Side-chain choices in a minibinder against ESYT2

A surface that mixes oily and polar groups poses a double problem: a binder must cover the first while replacing the hydrogen bonds that the second would otherwise make with water. The site considered here, on the ESYT2 protein from Symbiodiniaceae, was of this kind, with aromatic, aliphatic, amide and charged side chains spread over strands, loops and helices. All structures and outcomes below were predicted by computation, and none was measured in an experiment.

Target sequence, possibly a single domain of the protein: MELEVTIVSAKGLRNADTGWFDGKSDPYCICRIAGLPSHTDRTRFQTRVVKDCLDPRWQETSTIRLASQMQYLEFEIWDQDVGSSEFLGKAVLNPRRVPLEKGYEGDLKLTGAKATGSLRVRVVVQKAGSHDVSVSEFCCCCRT

Starting binder, 86 residues: DEEEKKFFKTLLEILEKESFEKALEYVKKMSKKLPPAAKEGYAYLEFYLFFKLGKLSKEQLKIYKEIAKQAEDYHLAKMLEKLINQ

In silico complex, binder last:
């Protein structure tokens, strides 16, 4: 199963750059398959960094390939700092709940340490054509 | 439910005597006849199979249980808890 995943925007992110005249956070978002020990370009993508913003709009799209029904989408938002990044929040989406025809677009509450705000994503199930998704093709791609 | 019990029994027999590919074919064939709630059993079946094949540990199942909870997939999380405690 292939999903077209759009990381649309976030709202109300925590300002991790607290200090005197420090700016706001410089957020970026990572989409990946939850619980995998390693990733490829088909199981993970990352947005650009939006500087000095707590309500970033990314509008970035990539394809994520699911190999099994065990798999969930995980989104993490980080603040980019010099030489490091600080966690801003996480959301998990069950791809089995995505409507096949219309897809899903909605706001996910951010959770985790000091997390605030929400993440807006769009997920569409890609059609491979009438014959392209079969039990043997699904098994071969995922299990070999 | 008696049809659900028969489904799981048949699926386990296919896995033990045939192949994982045959088991997936059976589940896909039967999904048109199952109530929508039975679709939660398909993801559980993959976890069960990978656990029985030694491809998932109990530690990994605990991780996936927490992931399922975070996704508000509470029925699957409950089923994984039962599998962990066997």
């Amino acid at each position: 199963m292939e999903l077209e995943v759009t990381i649309v925007s976030a709202k109300g992110l925590r300002n991790a750059d607290t200090g005197w005249f420090d700016g706001k956070s410089d957020p970026y978002c990572i989409c990946r398959i939850a619980g995998l020990p390693s990733h490829t370009d088909r199981t993970r993508f990352q947005t650009r960094v939006v500087k000095d913003c707590l309500d970033p709009r990314w509008q970035e799209t990539s394809t994520i390939r699911l190999a099994s029904q065990m798999q969930y989408l995980e989104f993490e938002i980080w603040d980019q700092d010099v030489g490091s990044s600080e966690f801003l929040g996480k959301a998990v989406l069950n791809p089995r709940r995505v409507p096949l025809e219309k897809g899903y677009e909605g706001d996910l509450k951010l959770t985790g340490a000091k997390a605030t705000g929400s993440l807006r994503v769009r997920v569409v199930v890609q059609k491979a054509g009438s014959h392209d998704v079969s039990v043997s093709e699904f098994c071969c791609c995922c299990r070999t | 439910d008696e049809e659900e019990k028969k489904f799981f029994k048949t699926l386990l027999e296919i896995l033990e005597k045939e192949s994982f590919e045959k088991a997936l074919e059976y589940v896909k064939k039967m999904s048109k006849k199952l109530p929508p709630a039975a679709k939660e059993g398909y993801a559980y079946l993959e976890f069960y199979l990978f656990f029985k094949l030694g491809k998932l540990s109990k530690e990994q199942l605990k991780i996936y249980k927490e992931i399922a909870k975070q996704a508000e997939d509470y029925h699957l999380a409950k089923m994984l808890e039962k599998l962990i405690n066997q």

In the starting model, binder helix 3 lay against the target's Gln69, Met70 and Arg96, and helix 4 against its Ala34, Tyr72 and Val92. In the following loop, binder Asp73 hydrogen-bonded to target Tyr72 and Asn94 and formed a salt bridge with Arg96. Each candidate was made from the best design so far and compared with it, and only improvements were carried forward.

1. The Y64Q variant showed poorer predicted binding. Tyr64, in binder helix 4, had only grazed the target's Ala34 and Met70, yet with glutamine the binder could not be placed reliably. The aromatic ring may have suited these nonpolar neighbours, or supported the binder's own fold, better than an amide.

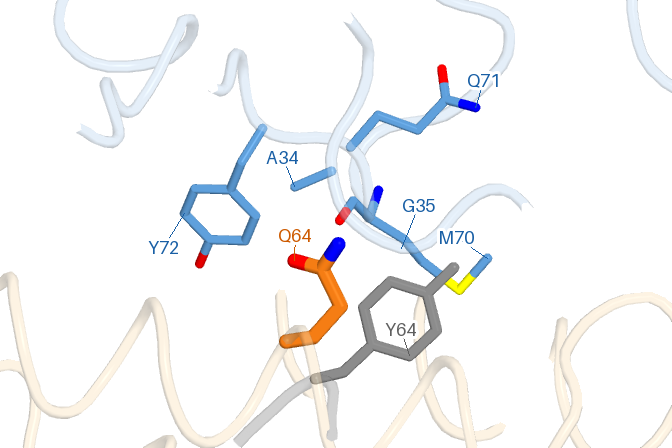
Y64Q overlaid on the earlier pose near target Ala34 and Met70, with the old side chain gray, the new one orange and target residues blue. The close-ups each come from a single predicted structure, whose polar contacts are dashed; only those that persist from model to model count as bonds in the text.

2. For the I67W variant, the predicted affinity declined. Ile67 in binder helix 4 had rested against the target's Ala34 and Tyr72, and tryptophan left the docking uncertain. Both side chains are hydrophobic, so the size and shape of the indole were the likely difficulty.

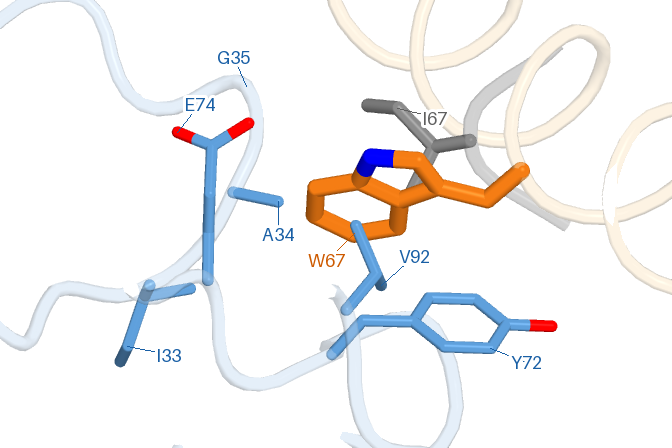
I67W overlaid on the earlier pose, with target Ala34, Tyr72 and Val92.

3. Y42F gave what was likely a better binder than the best design so far, and it was kept. Tyr42 in binder helix 3 had leaned on target Gln69, whereas phenylalanine only brushed it. The pose shifted, and binder Asp73 gained a salt bridge to target Arg97. Removing the hydroxyl perhaps helped by letting the binder settle differently.

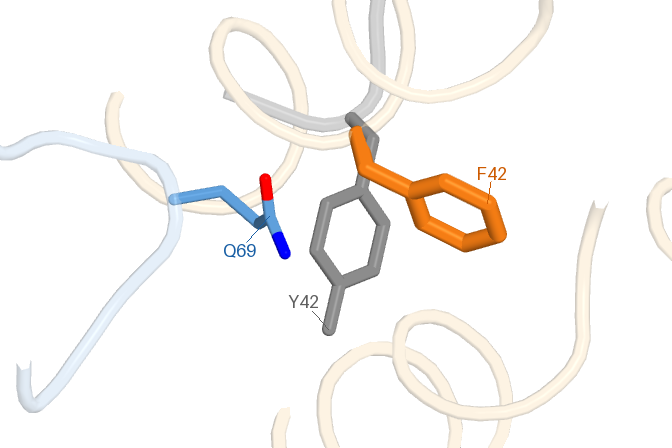
Y42F beside target Gln69.

4. The I67V variant showed weaker binding in the model. Isoleucine had met the target's Ala34 and Tyr72, but valine, one carbon smaller, yielded no dependable complex. Since tryptophan had also lost ground, this binder position seemed to require a close fit as well as hydrophobicity.

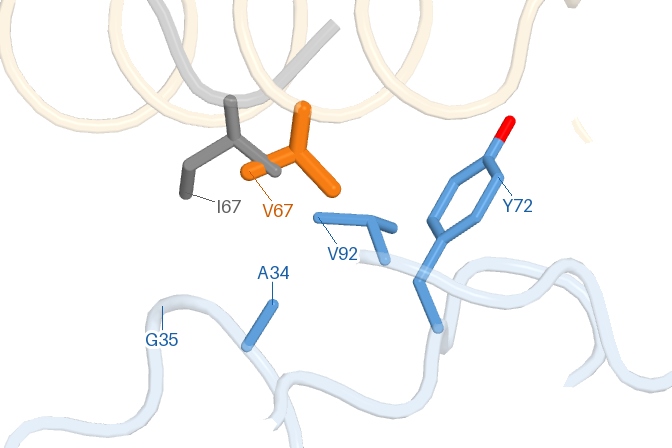
I67V with target Ala34, Tyr72 and Val92.

5. For the A71I variant, the computed affinity fell steeply. Ala71 in binder helix 4 had sat against the target's Tyr72 and Val92, and with isoleucine no convincing arrangement emerged. A methyl group lets a helix approach a strand closely, and the branched replacement probably held them apart.

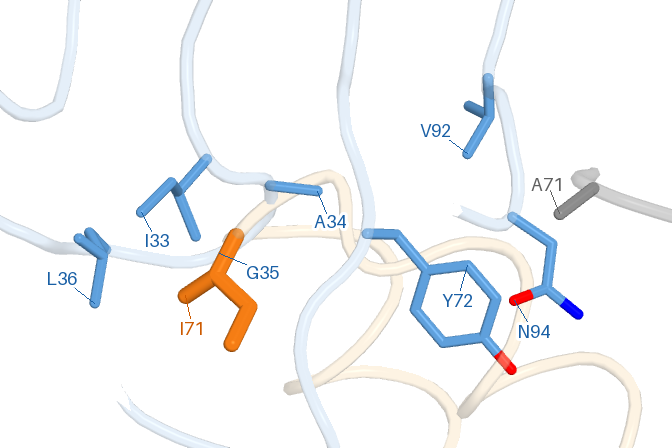
A71I overlaid on the earlier pose, with target Tyr72, Val92 and Asn94.

6. L76W was predicted to make a far poorer binder than the best design so far. Leu76 in binder helix 5 had made glancing contact with the target's Tyr72 and Arg96, and the candidate could not be positioned with confidence. Light contact need not mean spare room: the indole may have crowded these partners of binder Asp73.

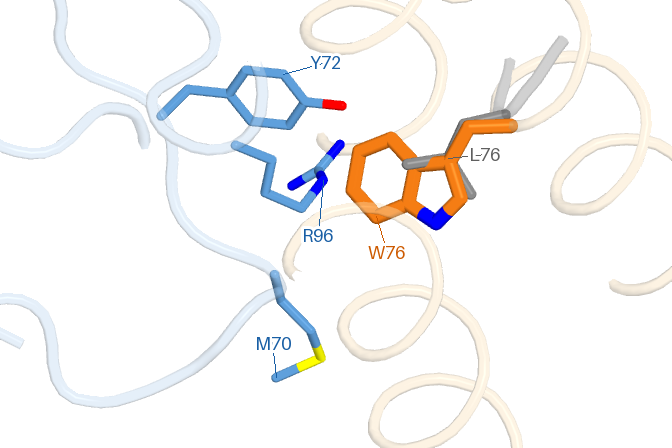
L76W overlaid on the earlier pose, with target Met70, Tyr72 and Arg96.

7. The S31K variant showed poorer computed binding. Ser31 in binder helix 2 had just reached target Gln69, and lysine also skimmed the target's Ser68, Ser130 and His131. As the pose moved, binder Glu46 lost its packing against target Gln69, and binder Asp73 its salt bridge to target Arg97. The faint new contacts apparently offered little in return.

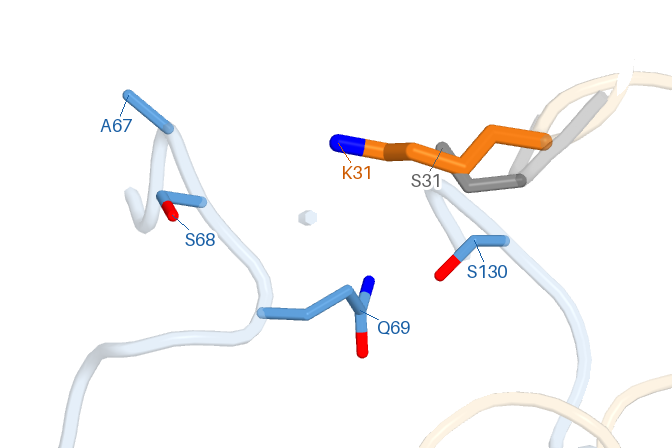
S31K near target Ser68, Gln69 and Ser130, with the old binder overlaid on the new pose.

8. For the K39A variant, the predicted affinity improved greatly, and the mutation joined Y42F. Residue 39 in binder helix 3 lay against target Arg96 both before and after. The binder shifted, and its Glu46 stopped packing against target Gln69. These contacts did not explain so large a gain.

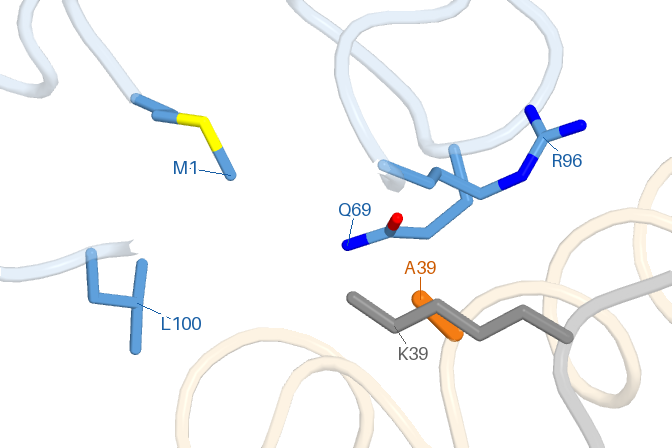
K39A with target Gln69, Arg96 and Leu100.

9. A39L likely made a much poorer binder than the best design so far. Leucine kept alanine's contact with target Arg96 and added one with Gln69, while the pose changed again. Its branched bulk may have wedged binder helix 3 into a less favorable position, despite the extra contact.

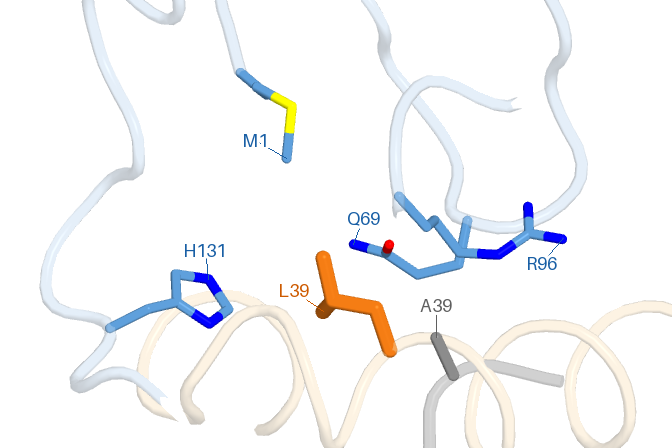
A39L with target Gln69, Arg96 and His131.

10. The P35E variant showed weaker predicted binding. Pro35 in binder helix 3 had no lasting contact with the target, and glutamate scarcely reached target Leu100. The interface offered no clear cause, although proline's rigid backbone may have helped define the start of the helix.

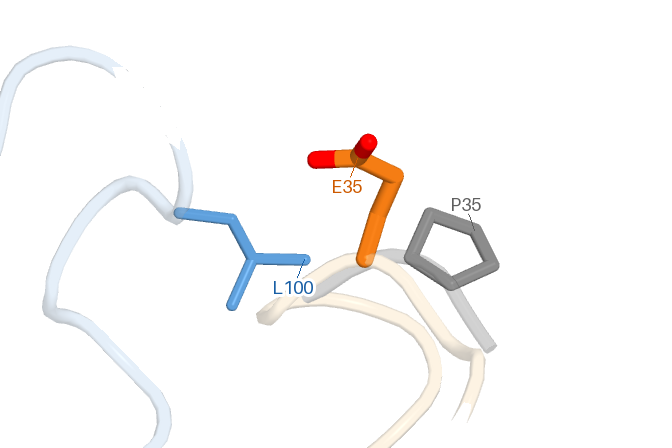
P35E near target Leu100, with the old binder overlaid on the new pose.

11. For the L49A variant, the modelled affinity improved, and this mutation was also retained. Leu49 in binder helix 3 had made no consistent target contact, but alanine met target Phe138 in a shifted pose. Binder Phe20 now lay against the target's Phe138 and Cys139, and binder Glu4 formed a salt bridge with target Arg97. The shorter side chain probably made room for the target's aromatic ring, bringing more surface into use.

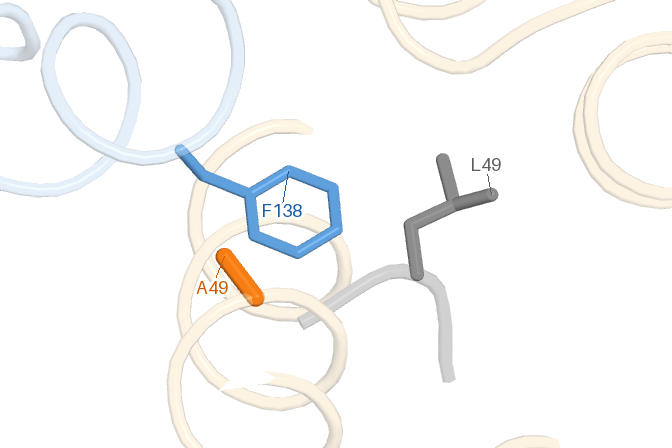
L49A beside target Phe138, with the old binder overlaid on the new pose.

12. The A43T variant showed far poorer predicted binding. Ala43 in binder helix 3 had fitted against the target's Gln69 and Arg96, whereas threonine only grazed Tyr72, Asn94 and Arg96. Binder Glu4 and Pro36 lost their contacts with target Arg97, and binder Glu40 its hydrogen bond to target Asn94. Branching so near the backbone probably disturbed the fit more than new contacts at binder Glu46 and Asp73 could offset.

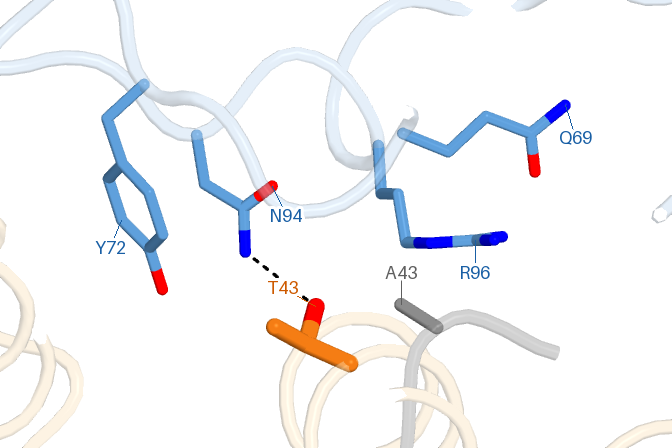
A43T with target Gln69, Tyr72, Asn94 and Arg96.

13. For the E21R variant, the computed affinity held steady, so glutamate stayed. Glu21 in binder helix 2 had touched target Cys139, while arginine found no regular partner. Neither that contact nor the sign of the charge appeared to matter much.

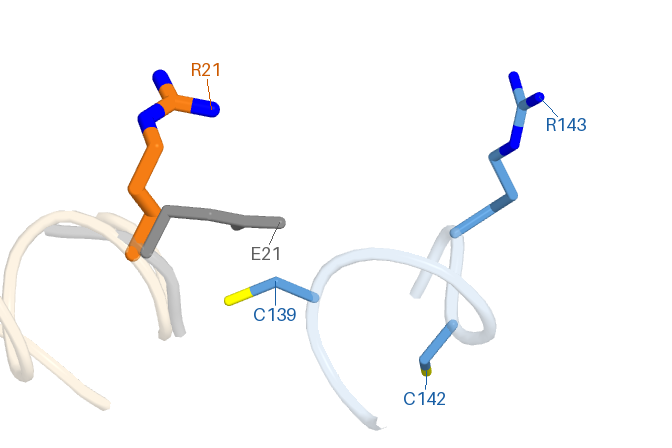
E21R with target Cys139, Cys142 and Arg143.

14. F50L gave a binder expected to surpass the best design so far, and it was carried forward. In binder helix 3, leucine preserved phenylalanine's contacts with the target's Met70 and Ser134, although binder Glu46 lost a hydrogen bond to target Ser68. The smaller aliphatic group may have fitted more comfortably, but the contacts alone did not establish why it helped.

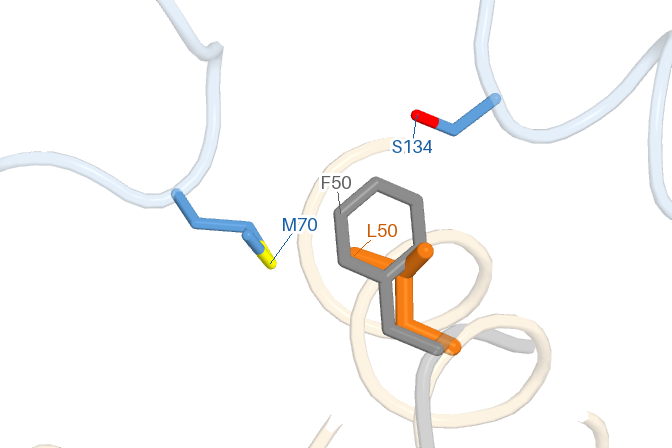
F50L with target Met70 and Ser134.

15. The A39R variant showed essentially unchanged binding in the model, and alanine remained. Arginine kept the contact with target Arg96, hydrogen-bonded to its backbone and reached target Leu100. In exchange, binder Glu46 lost a hydrogen bond to target Ser134, and binder Leu53 parted from target Cys141. Neither size nor positive charge alone could therefore explain binder position 39. Arginine's backbone bond perhaps repaid a cost that lysine and leucine could not, though those were assessed in earlier designs.

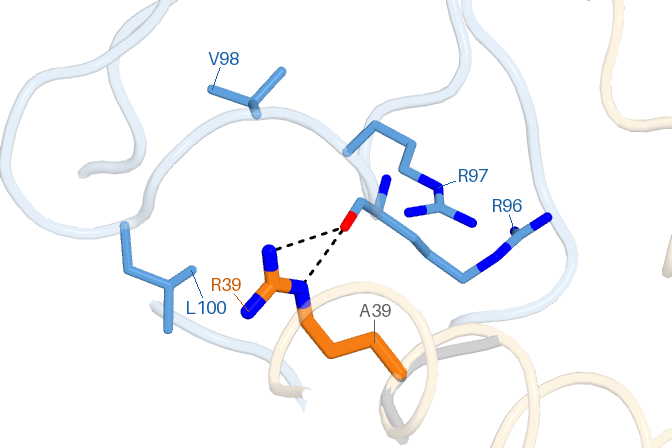
A39R with target Arg96, Arg97 and Leu100.

16. For the E40L variant, the predicted affinity dropped sharply. Glu40 in binder helix 3 had hydrogen-bonded to target Asn94 and lain along Arg96 in a salt bridge. Leucine could form neither bond and rested on target Arg97, which lost its contacts with binder Glu4 and Pro36. The hydrogen bonds of binder Glu46 also rearranged. Loss of the carboxylate was the likeliest cause.

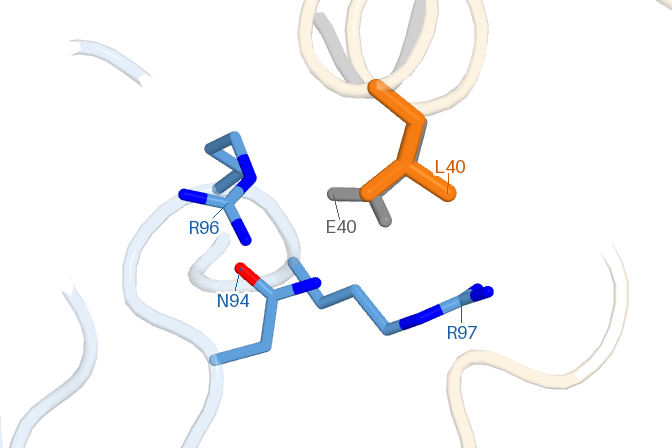
E40L with target Asn94, Arg96 and Arg97.

17. A43T, now in the design carrying F50L, was again likely a far poorer binder than the best design so far. Alanine had contacted target Arg96; threonine did too, adding a hydrogen bond to it and a contact with target Met70. Binder Asp73 gained a salt bridge to target Arg97, but binder Glu4 and Pro36 left that residue, and binder Glu40 no longer lay against target Arg96. The new bonds apparently could not pay for the surrounding disturbance.

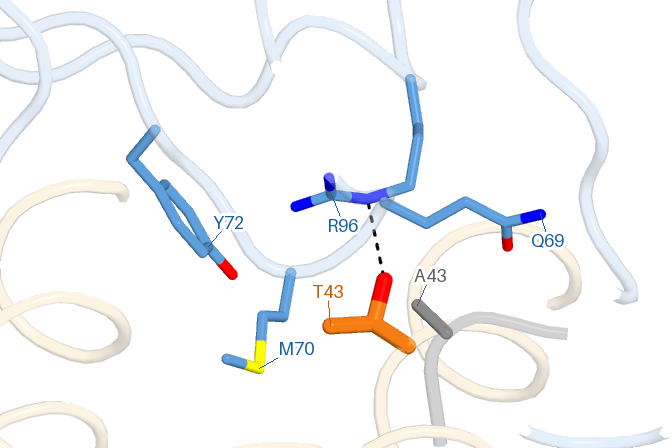
A43T with target Gln69, Met70, Tyr72 and Arg96.

18. The A71V variant showed much weaker computed binding. Valine kept alanine's contacts with the target's Tyr72 and Val92, and binder Tyr64 gained one with target Met70. However, binder Ala68 lifted from target Tyr72, and binder Glu4 and Pro36 from target Arg97. As with isoleucine, the added bulk seemed to prevent helix 4 from seating closely.

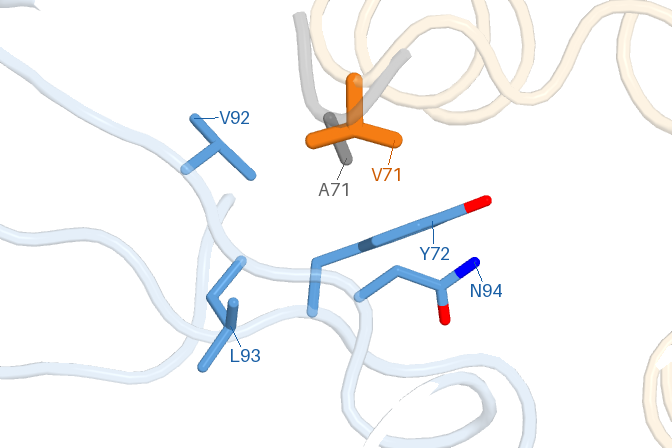
A71V with target Tyr72, Val92 and Asn94.

19. For the E40R variant, the modelled affinity declined severely. Glutamate's bonds to the target's Asn94 and Arg96 gave way to a faint touch on Arg96. Binder Glu4 and Pro36 again lost target Arg97, while contacts rearranged around the target's Gln69 and Met70. Charge repulsion may have contributed, but neutral leucine had also fared very badly, which pointed to the missing carboxylate.

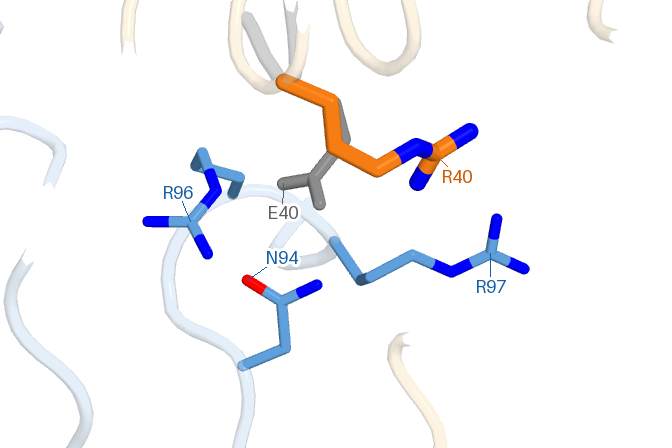
E40R with target Asn94, Arg96 and Arg97.

The best design overall was candidate 14, which combined Y42F, K39A, L49A and F50L. It was predicted to bind far better than the start, and its interface was modelled with confidence.

Final sequence: DEEEKKFFKTLLEILEKESFEKALEYVKKMSKKLPPAAAEGFAYLEFYALFKLGKLSKEQLKIYKEIAKQAEDYHLAKMLEKLINQ

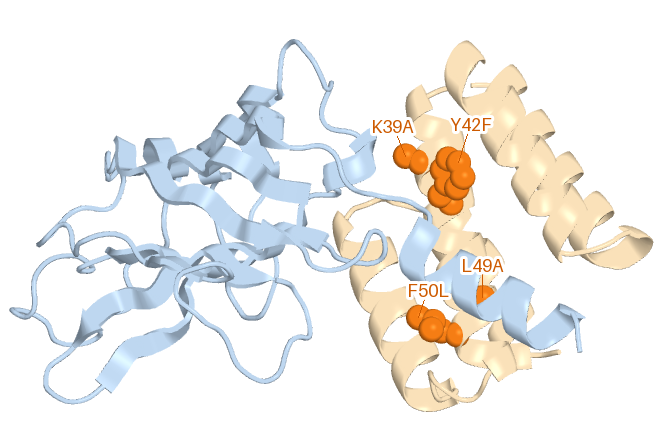
The whole final complex, with the target pale blue, the binder pale orange and the side chains that differ from the start as orange spheres.

On the polar part of the site, the predictions favored carboxylates. Binder Glu40 and Asp73 both engaged the target's Asn94 and Arg96, and either a hydrophobic or a positive replacement for Glu40 was very costly. Binder Glu46 hydrogen-bonded to target Gln69 and Ser134, while binder Glu4 and Lys55 paired with target Arg97 and Glu137, respectively. Of these binder residues, only Glu40 was tested by mutation.

Where the binder's helices approached the target closely, the predictions favored alanine: at positions 39 and 43 against target Arg96, at 49 against target Phe138, and at 71 against target Tyr72 and Val92. Arginine was tolerated at binder positions 39 and 21. Among the binder's larger nonpolar residues, phenylalanine was preferred to tyrosine at 42, leucine to phenylalanine at 50, and isoleucine to both valine and tryptophan at 67. Binder Phe20, Tyr48, Lys52 and Leu53 completed the packing around target Phe138.

The predictions weighed most heavily against losing the binder's Glu40, placing branched side chains at its positions 39, 43 or 71, and putting tryptophan at 76. They also disfavored the replacements tried for binder Ser31, Pro35 and Tyr64, although those residues made little or no contact with the target.